Engineer: A lone tyrosine stands out in this site, among strands lined with charged, polar and greasy side chains. The target is an intein from Chitinophagaceae, possibly just one domain of it, and the binder is a nanobody.

The target sequence is MFRILLFFFFIFSVHFSNAQQVTVAELRKFMDYDHFRIDTTLKKRGYLLMQKDIDSTSSLYQYSHIDHKEDDKDGRPTVIRSVQYMDVNTEKYSSRLLTYRTYDKDEYKDISVYLLSHNFRCTEKYNFQGAENLVYNSGDQTIRIKIFTTPMGDGRKFTAYEVELGK

The starting nanobody is QVQLVESGGGLVQAEGSLRLSCLVSGDIYSVKQAGWYRQAPGKQREFVARILIGGVLDYADSVRGRFTISKDNSKKTLYLQMGSLQPEDTAVYYCRLISFWIYWGQGTQVTVSS

This is the structural model for those sequences.
């Protein structure tokens, strides 16, 4: 056990990748954060800004924890975890769509536990183009889960779990 | 892998019309935005039109009222209907999709002669 403040590496070794994991509770807080606060939070956790697309009415940011050892055939890095959000602000319309993707089934189990413990109920389930879609509601709050098989950067196929929040 | 292929470009007289198509192939989950960009010789690529989250349509001022963006999900195709074309609309037109990644097509040439 190291006493240096890399304790997420030793003192809680069962929490491997927890410092880089983003929980549903944190995603819900991100819905109310400005860009600077989200950016600072994710960068402190080792996420890299991978994509940025900004114009007068729309902004998109994508942060990923990546494996630099493995790229796919198109030169895209292997993504381990990703946070993407898009803000749209026109004269008549304002929204944020926030998506967290993980390939870790234990993270998905934690997400499921969170939803149940916070009185979210699955109100809709459907399949679309090979993806399972689950819609959870608690009062006026909605959280969508998408589950599908897709290649990682090395070409191998894994189950992806996406948590999507909108306002 | 996802691929975007534009078609429908060509030579047209001023005040004429063209319809561009962008066929999306491959598995796409959760499209966040779809749109058209263009690049004229010697200029930077510029935004033309896009479909935002919720189906909201957004247009560059230079094309508003002349161009119409639409999509057909059953055909996995994005369209740009271009009317009242002017020589200034001459460019290579690219479609773009945003989902987990940002995808670009290879472009289609539109040439408007006077």
């Amino acid at each position: 056990m190291f006493r240096i403040l890399l304790f997420f590496f030793f003192i809680f070794s069962v929490h491997f990748s927890n410092a880089q994991q983003v929980t549903v509770a944190e995603l819900r807080k991100f819905m109310d954060y400005d860009h600077f606060r989200i950016d600072t939070t994710l960068k402190k956790r080792g996420y890299l800004l991978m994509q940025k697309d900004i114009d007068s009415t729309s902004s998109l940011y994508q942060y990923s924890h990546i494996d630099h050892k493995e790229d796919d055939k198109d030169g895209r890095p292997t993504v381990i975890r990703s946070v993407q959000y898009m803000d749209v602000n026109t004269e008549k319309y304002s929204s944020r769509l926030l998506t967290y993707r993980t390939y870790d089934k234990d993270e998905y189990k934690d997400i499921s536990v969170y939803l149940l413990s916070h009185n979210f109920r699955c109100t809709e389930k459907y399949n679309f183009q090979g993806a399972e879609n689950l819609v959870y509601n608690s009062g006026d709050q909605t959280i969508r889960i998408k589950i599908f098989t897709t290649p990682m950067g090395d070409g191998r196929k894994f189950t992806a779990y996406e948590v999507e929040l909108g306002k | 892998q996802v691929q975007l292929v534009e078609s429908g470009g060509g030579l047209v007289q001023a005040e004429g019309s063209l319809r561009l198509s962008c066929l999306v192939s491959g598995d796409i989950y959760s499209v966040k935005q779809a749109g058209w960009y263009r690049q004229a010789p010697g200029k930077q690529r510029e935004f033309v039109a896009r479909i935002l989250i919720g189906g909201v349509l957004d247009y560059a001022d230079s094309v508003r009222g002349r161009f119409t963006i639409s999509k057909d999900n059953s055909k996995k195709t994005l369209y740009l209907q271009m009317g009242s074309l002017q020589p200034e609309d001459t460019a290579v037109y690219y479609c773009r999709l945003i989902s987990f990644w940002i995808y670009w097509g290879q472009g289609t040439q539109v040439t408007v002669s006077s």

Analyst: That tyrosine is the target's Tyr93, with numbering sequential along each chain rather than by an antibody scheme. All structures and binding effects here are computed, not measured, and may be mistaken.

Engineer: What happens with the binder's Lys32 to Val in CDR1, plus Arg96 to Thr in CDR3?

Analyst: Lys32 rests against the target's Leu97 and hydrogen-bonds to Thr99, while Arg96 forms a salt bridge with the target's Asp53. The pair is predicted to be very damaging, and no reliable binding arrangement emerges. Both substitutions swap a long, positive side chain for a short one, so either could be responsible.

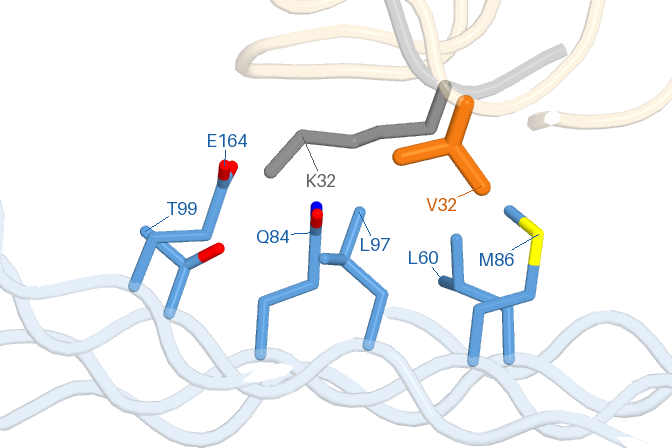
Lys32 to Val laid onto the earlier pose near Leu97 and Thr99, with the old side chain gray, the new one orange and target residues blue. Each close-up shows one of several predicted models, with close polar atoms joined by dashes; only those that persist from model to model count as bonds in the text.

Engineer: And Lys32 to Arg alone, at that same spot by the target's Leu97 and Thr99?

Analyst: That is a predicted loss. The complex is too uncertain to read contacts from, but keeping the charge appears insufficient in this setting.

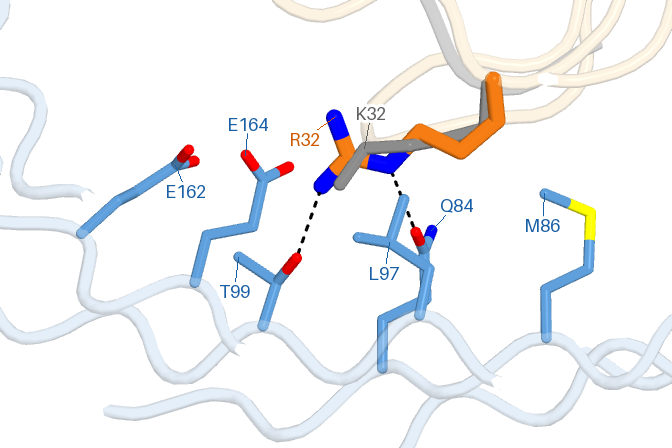
Lys32 to Arg, with the target's Leu97, Thr99 and Glu164.

Engineer: What about Ser30 to Ala in CDR1?

Analyst: Ser30 touches and hydrogen-bonds to the target's Lys146. The substitution is computed to be unfavorable. Alanine only grazes Gln129 and Lys146, and although the binder's Gln33 reaches the target's Met86, backbone hydrogen bonds to Tyr93 and Gln62 disappear. The hydroxyl may help hold the nanobody in register.

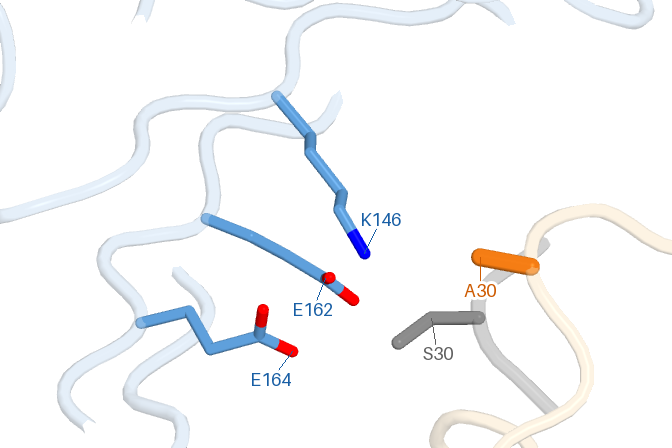
Ser30 to Ala, with the target's Lys146, Glu162 and Glu164.

Engineer: How does Phe100 to Asn fare with Tyr103 to His, both in CDR3?

Analyst: Phe100 lies against the target's Ser82 and Arg101, with a backbone hydrogen bond to Gln62; Tyr103 has no consistent partner. This is a large predicted loss, with no trustworthy placement. Losing the phenyl ring is a plausible cause, though the substitution at 103 could contribute.

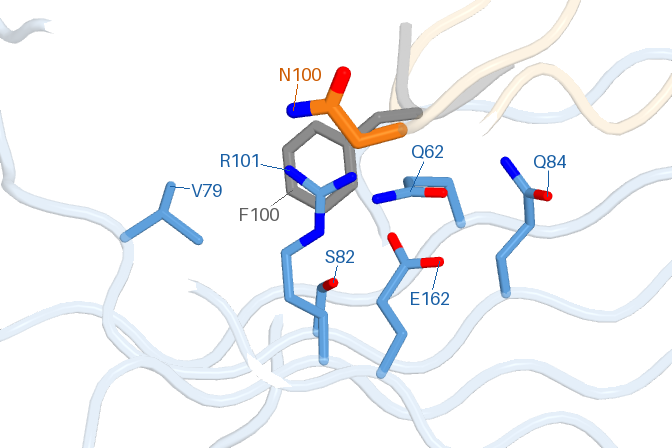
Phe100 to Asn, with the target's Gln62, Ser82 and Arg101.

Engineer: Suppose we take Lys32 to Ala with Arg50 to Gln in CDR2?

Analyst: Besides Lys32's contacts with the target's Leu97 and Thr99, this involves Arg50's salt bridge to Asp55 and hydrogen bond to Thr57. The combination is predicted to be severely harmful, and its position on the target is unresolved. Neither replacement can pair charges with this acid-rich surface, but their effects cannot be separated.

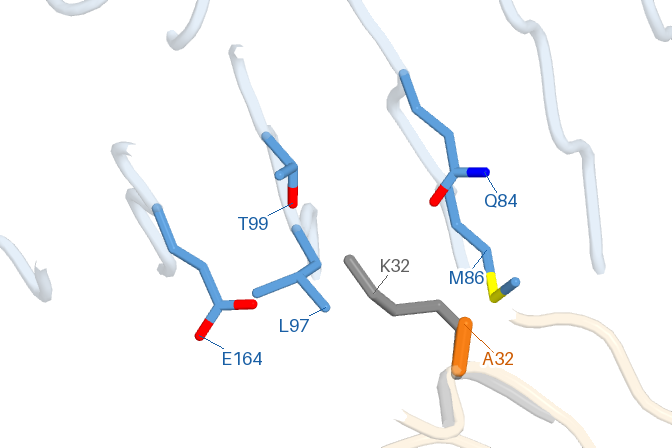
Lys32 to Ala laid onto the earlier pose, near the target's Leu97 and Thr99.

Engineer: What does Phe100 to Trp do, where the ring meets the target's Ser82 and Arg101?

Analyst: It is predicted to be helpful and becomes the best design so far. Tryptophan spreads over Gln62, Ser82, Gln84, Thr99 and Arg101, and its backbone now hydrogen-bonds to Gln84. The binder's Ser99 gives up its own bond to Gln84, and Ile98 leaves the target's Leu60. Broader coverage probably outweighs that, since flat rings sit well against amide and arginine side chains.

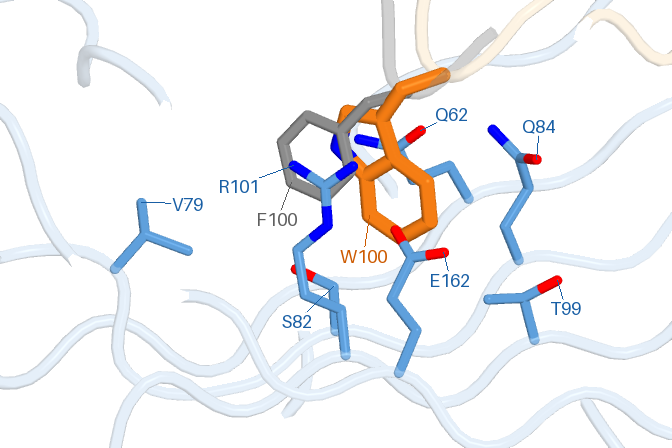
Phe100 to Trp, with the target's Gln62, Ser82, Gln84, Thr99 and Arg101.

Engineer: With Trp100 in place, what about Ser30 to Gly and Ile98 to Pro in CDR3?

Analyst: Ser30 bonds to the target's Lys146, and Ile98 now leans on Met86. Together the substitutions are computed to be highly unfavorable, leaving no dependable model of the complex. Glycine loosens a backbone and proline constrains it, so either loop may lose its shape.

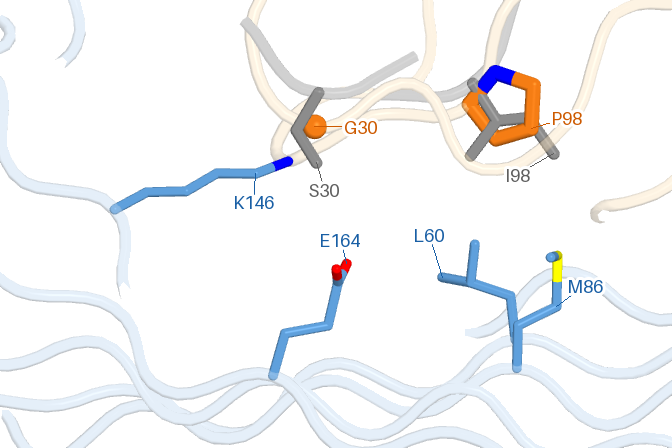
Ser30 to Gly and Ile98 to Pro, with the target's Leu60, Met86 and Lys146.

Engineer: And Gln33 to Asn in CDR1?

Analyst: Gln33 sits against the target's Met86, and shortening it is predicted to be harmful. Asparagine still touches Met86, and the binder's Ile98 regains the target's Leu60, so the contacts do not explain the loss.

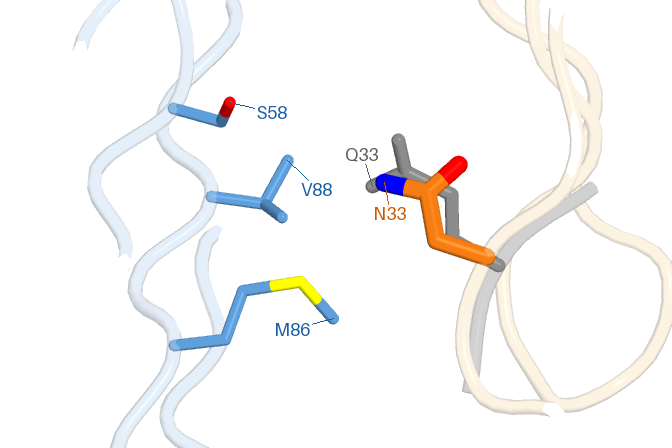
Gln33 to Asn, with the target's Ser58, Met86 and Val88.

Engineer: Does Ile28 to Leu in CDR1 matter?

Analyst: Ile28 only brushes the target's Gln129. The swap is predicted to be harmless, with no real gain, so isoleucine stays. Leucine makes the same glancing contact, which probably leaves little to distinguish the isomers.

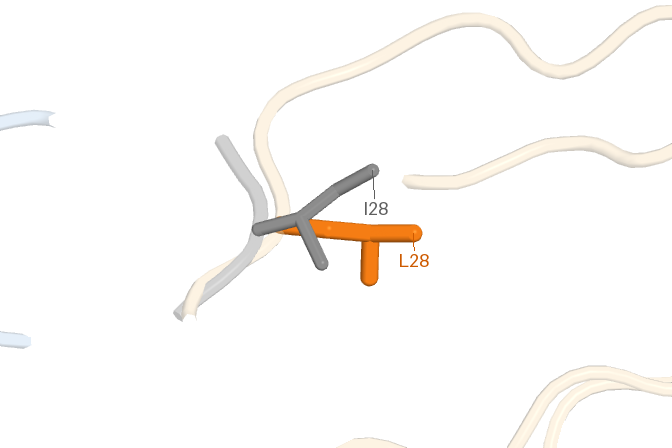
Ile28 to Leu, with no target residue close enough to be drawn.

Engineer: What comes of Leu52 to Phe in CDR2?

Analyst: Leu52 nestles against the target's Val88 and Tyr93. The result is a predicted gain, and this becomes the best design so far. Phenylalanine keeps Val88 and trades Tyr93 for Ser58, while the binder's Gln33 and Asp58 gain hydrogen bonds to the target's Ser58 and Thr57. Bonds from the binder's Lys32, Tyr37 and Ile102 are lost. The broader ring may fill this partly hydrophobic patch better, although the shifts around it blur the cause.

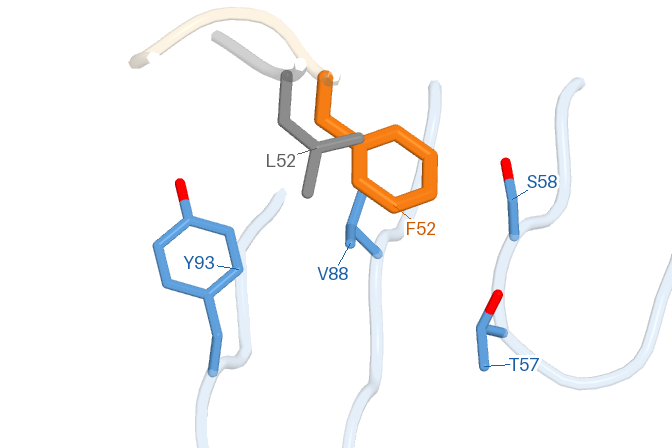
Leu52 to Phe, with the target's Thr57, Ser58, Val88 and Tyr93.

Engineer: Carrying Phe52 and Trp100, how about Tyr29 to Lys in CDR1?

Analyst: Tyr29 covers the target's Ala131 and Phe148. Replacing it this way is predicted to be strongly damaging. Lysine hydrogen-bonds to the backbone of Gln129, and its own backbone bonds to Lys146, but the packing is gone. A flexible, charged chain seems a poor substitute for a ring on this nonpolar patch, even with small CDR3 contacts regained.

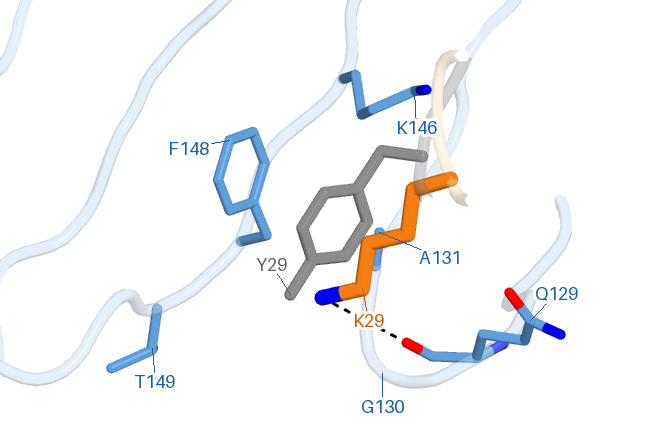
Tyr29 to Lys, with the target's Gln129, Ala131, Lys146 and Phe148.

Engineer: What about Trp101 to Leu in CDR3?

Analyst: Trp101 skims the target's Gln51 and Gln62. Leucine is predicted to be tolerated, performing about equally, and is not carried forward. It lightly touches Gln51, and the binder's Lys32 recovers its bond to Thr99. The large ring apparently contributes little in this design.

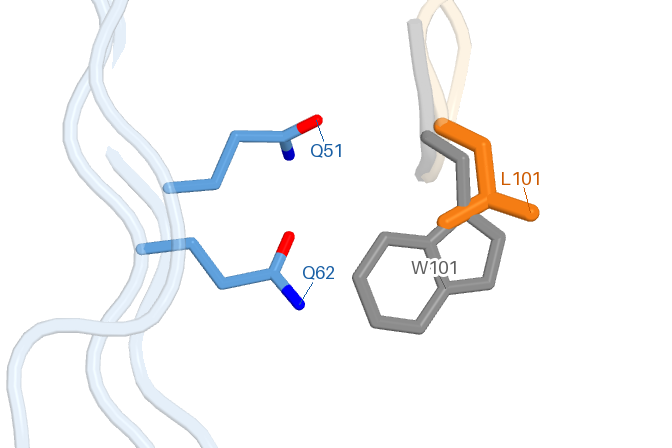
Trp101 to Leu, with the target's Gln51 and Gln62.

Engineer: And Ile98 to Gly?

Analyst: Ile98 is now only faintly in touch with the target's Asp53 and Leu60. The substitution brings a large predicted loss. Glycine has no lasting contact; the binder's Gln33 loses its bond to Ser58, while Lys32 regains Thr99. Those changes hardly explain the size of the effect, so isoleucine may be supporting the shape of CDR3.

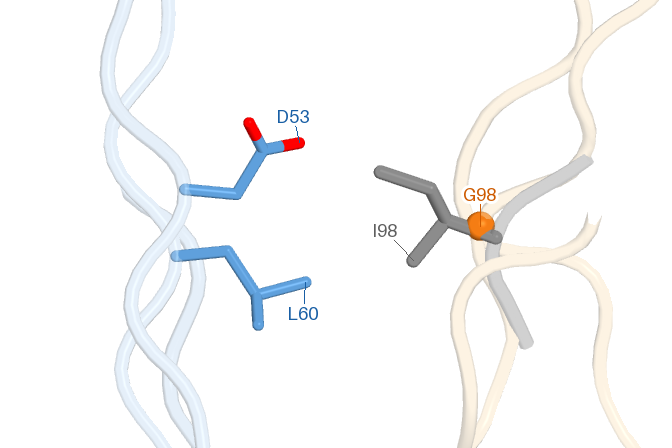
Ile98 to Gly, with the target's Asp53 and Leu60.

Engineer: What happens with Tyr29 to His and Lys32 to Arg together?

Analyst: Tyr29 rests on the target's Ala131 and Phe148, while Lys32 now bonds to Gln84 and lies along it, Met86 and Leu97. The pair is predicted to be advantageous, giving the best design so far. His29 keeps a ring on that patch, adds Phe128 and Gln129, and bonds through its backbone to Lys146. Arg32 lies across Leu60, Met86 and Leu97, hydrogen-bonds to Gln84 and Thr99, and forms a salt bridge with Glu164, despite the like charge of Lys146 nearby.

Elsewhere, the binder's Gln1 and Ile28 settle against the target, and Arg50 switches from Thr57 to Ser58, while Gln33 and Asp58 lose hydrogen bonds. Arginine alone was unfavorable in the starting nanobody, so it may depend on His29, Phe52 or Trp100, or histidine may supply the gain. Neither substitution can take sole credit.

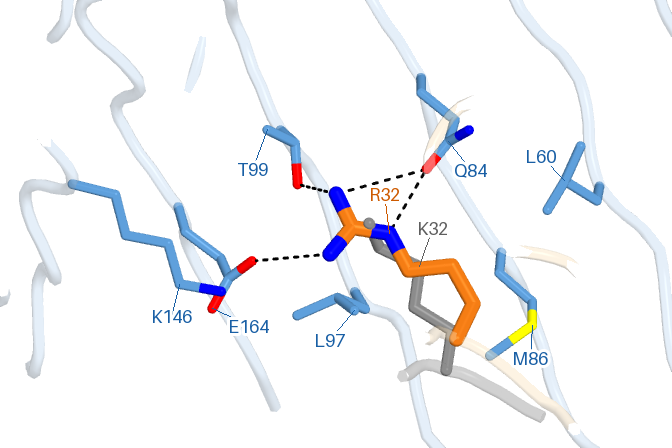
Lys32 to Arg, with the target's Leu60, Gln84, Met86, Leu97, Thr99, Lys146 and Glu164.

Engineer: On that design, what do Ile28 to Val and Ile98 to Leu do?

Analyst: Ile28 now presses against the target's Phe128 and Gln129, and Ile98 against Asp53. The combination is computed to be unfavorable. Valine just grazes Gln129, and the binder's Gln1 leaves Pro151, although Leu98 adds Leu60 and Gln33 recovers Ser58 and Met86. Shorter reach at 28 or altered branching at 98 could be the cost.

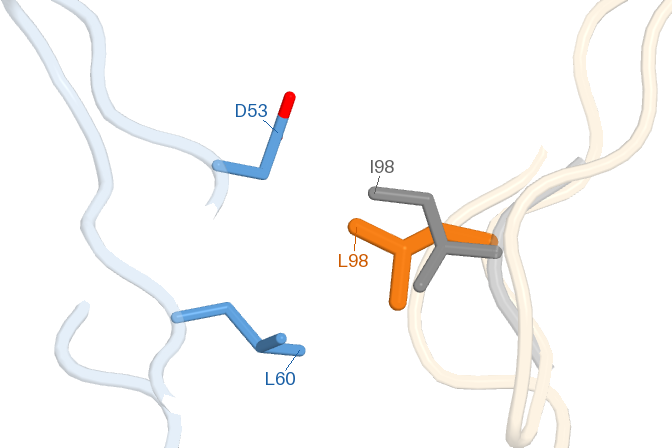
Ile98 to Leu, with the target's Asp53 and Leu60.

Engineer: Which design is best overall?

Analyst: The one carrying Tyr29 to His, Lys32 to Arg, Leu52 to Phe and Phe100 to Trp. It is a large predicted gain over the start, with a confidently modelled interface.

Its sequence is QVQLVESGGGLVQAEGSLRLSCLVSGDIHSVRQAGWYRQAPGKQREFVARIFIGGVLDYADSVRGRFTISKDNSKKTLYLQMGSLQPEDTAVYYCRLISWWIYWGQGTQVTVSS

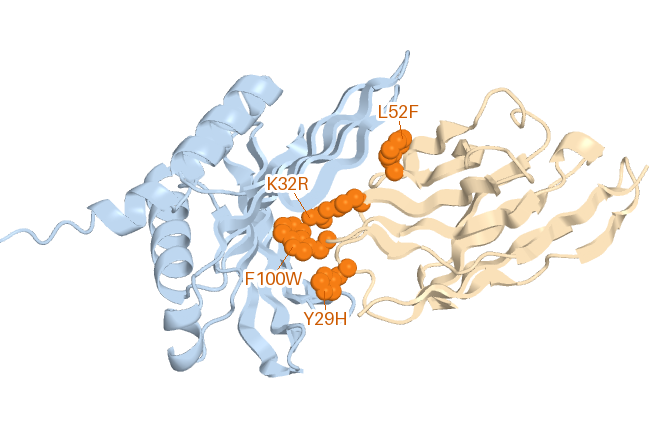
The final complex, with the target pale blue, the binder pale orange and side chains that differ from the start as orange spheres.

Engineer: So what does this target want from a binder?

Analyst: The predictions favor rings at three binder positions: tryptophan at 100 over the target's Gln84 and Arg101, phenylalanine at 52 beside Val88, and histidine or tyrosine at 29 against Ala131 and Phe148. They favor a long, positive side chain at 32, with arginine reaching Glu164 in the final setting. The binder's Arg50 and Arg96 retain salt bridges to the target's Asp55 and Asp53, though neither was changed alone.

They also favor keeping the binder's Ser30, Gln33 and Ile98, while leucine was tolerated at 28 and 101 when those positions lay at the fringe. They argue against lysine at 29, glycine at 98 and combinations that strip away positive charges, and against assuming that a substitution behaves the same once its neighbors change.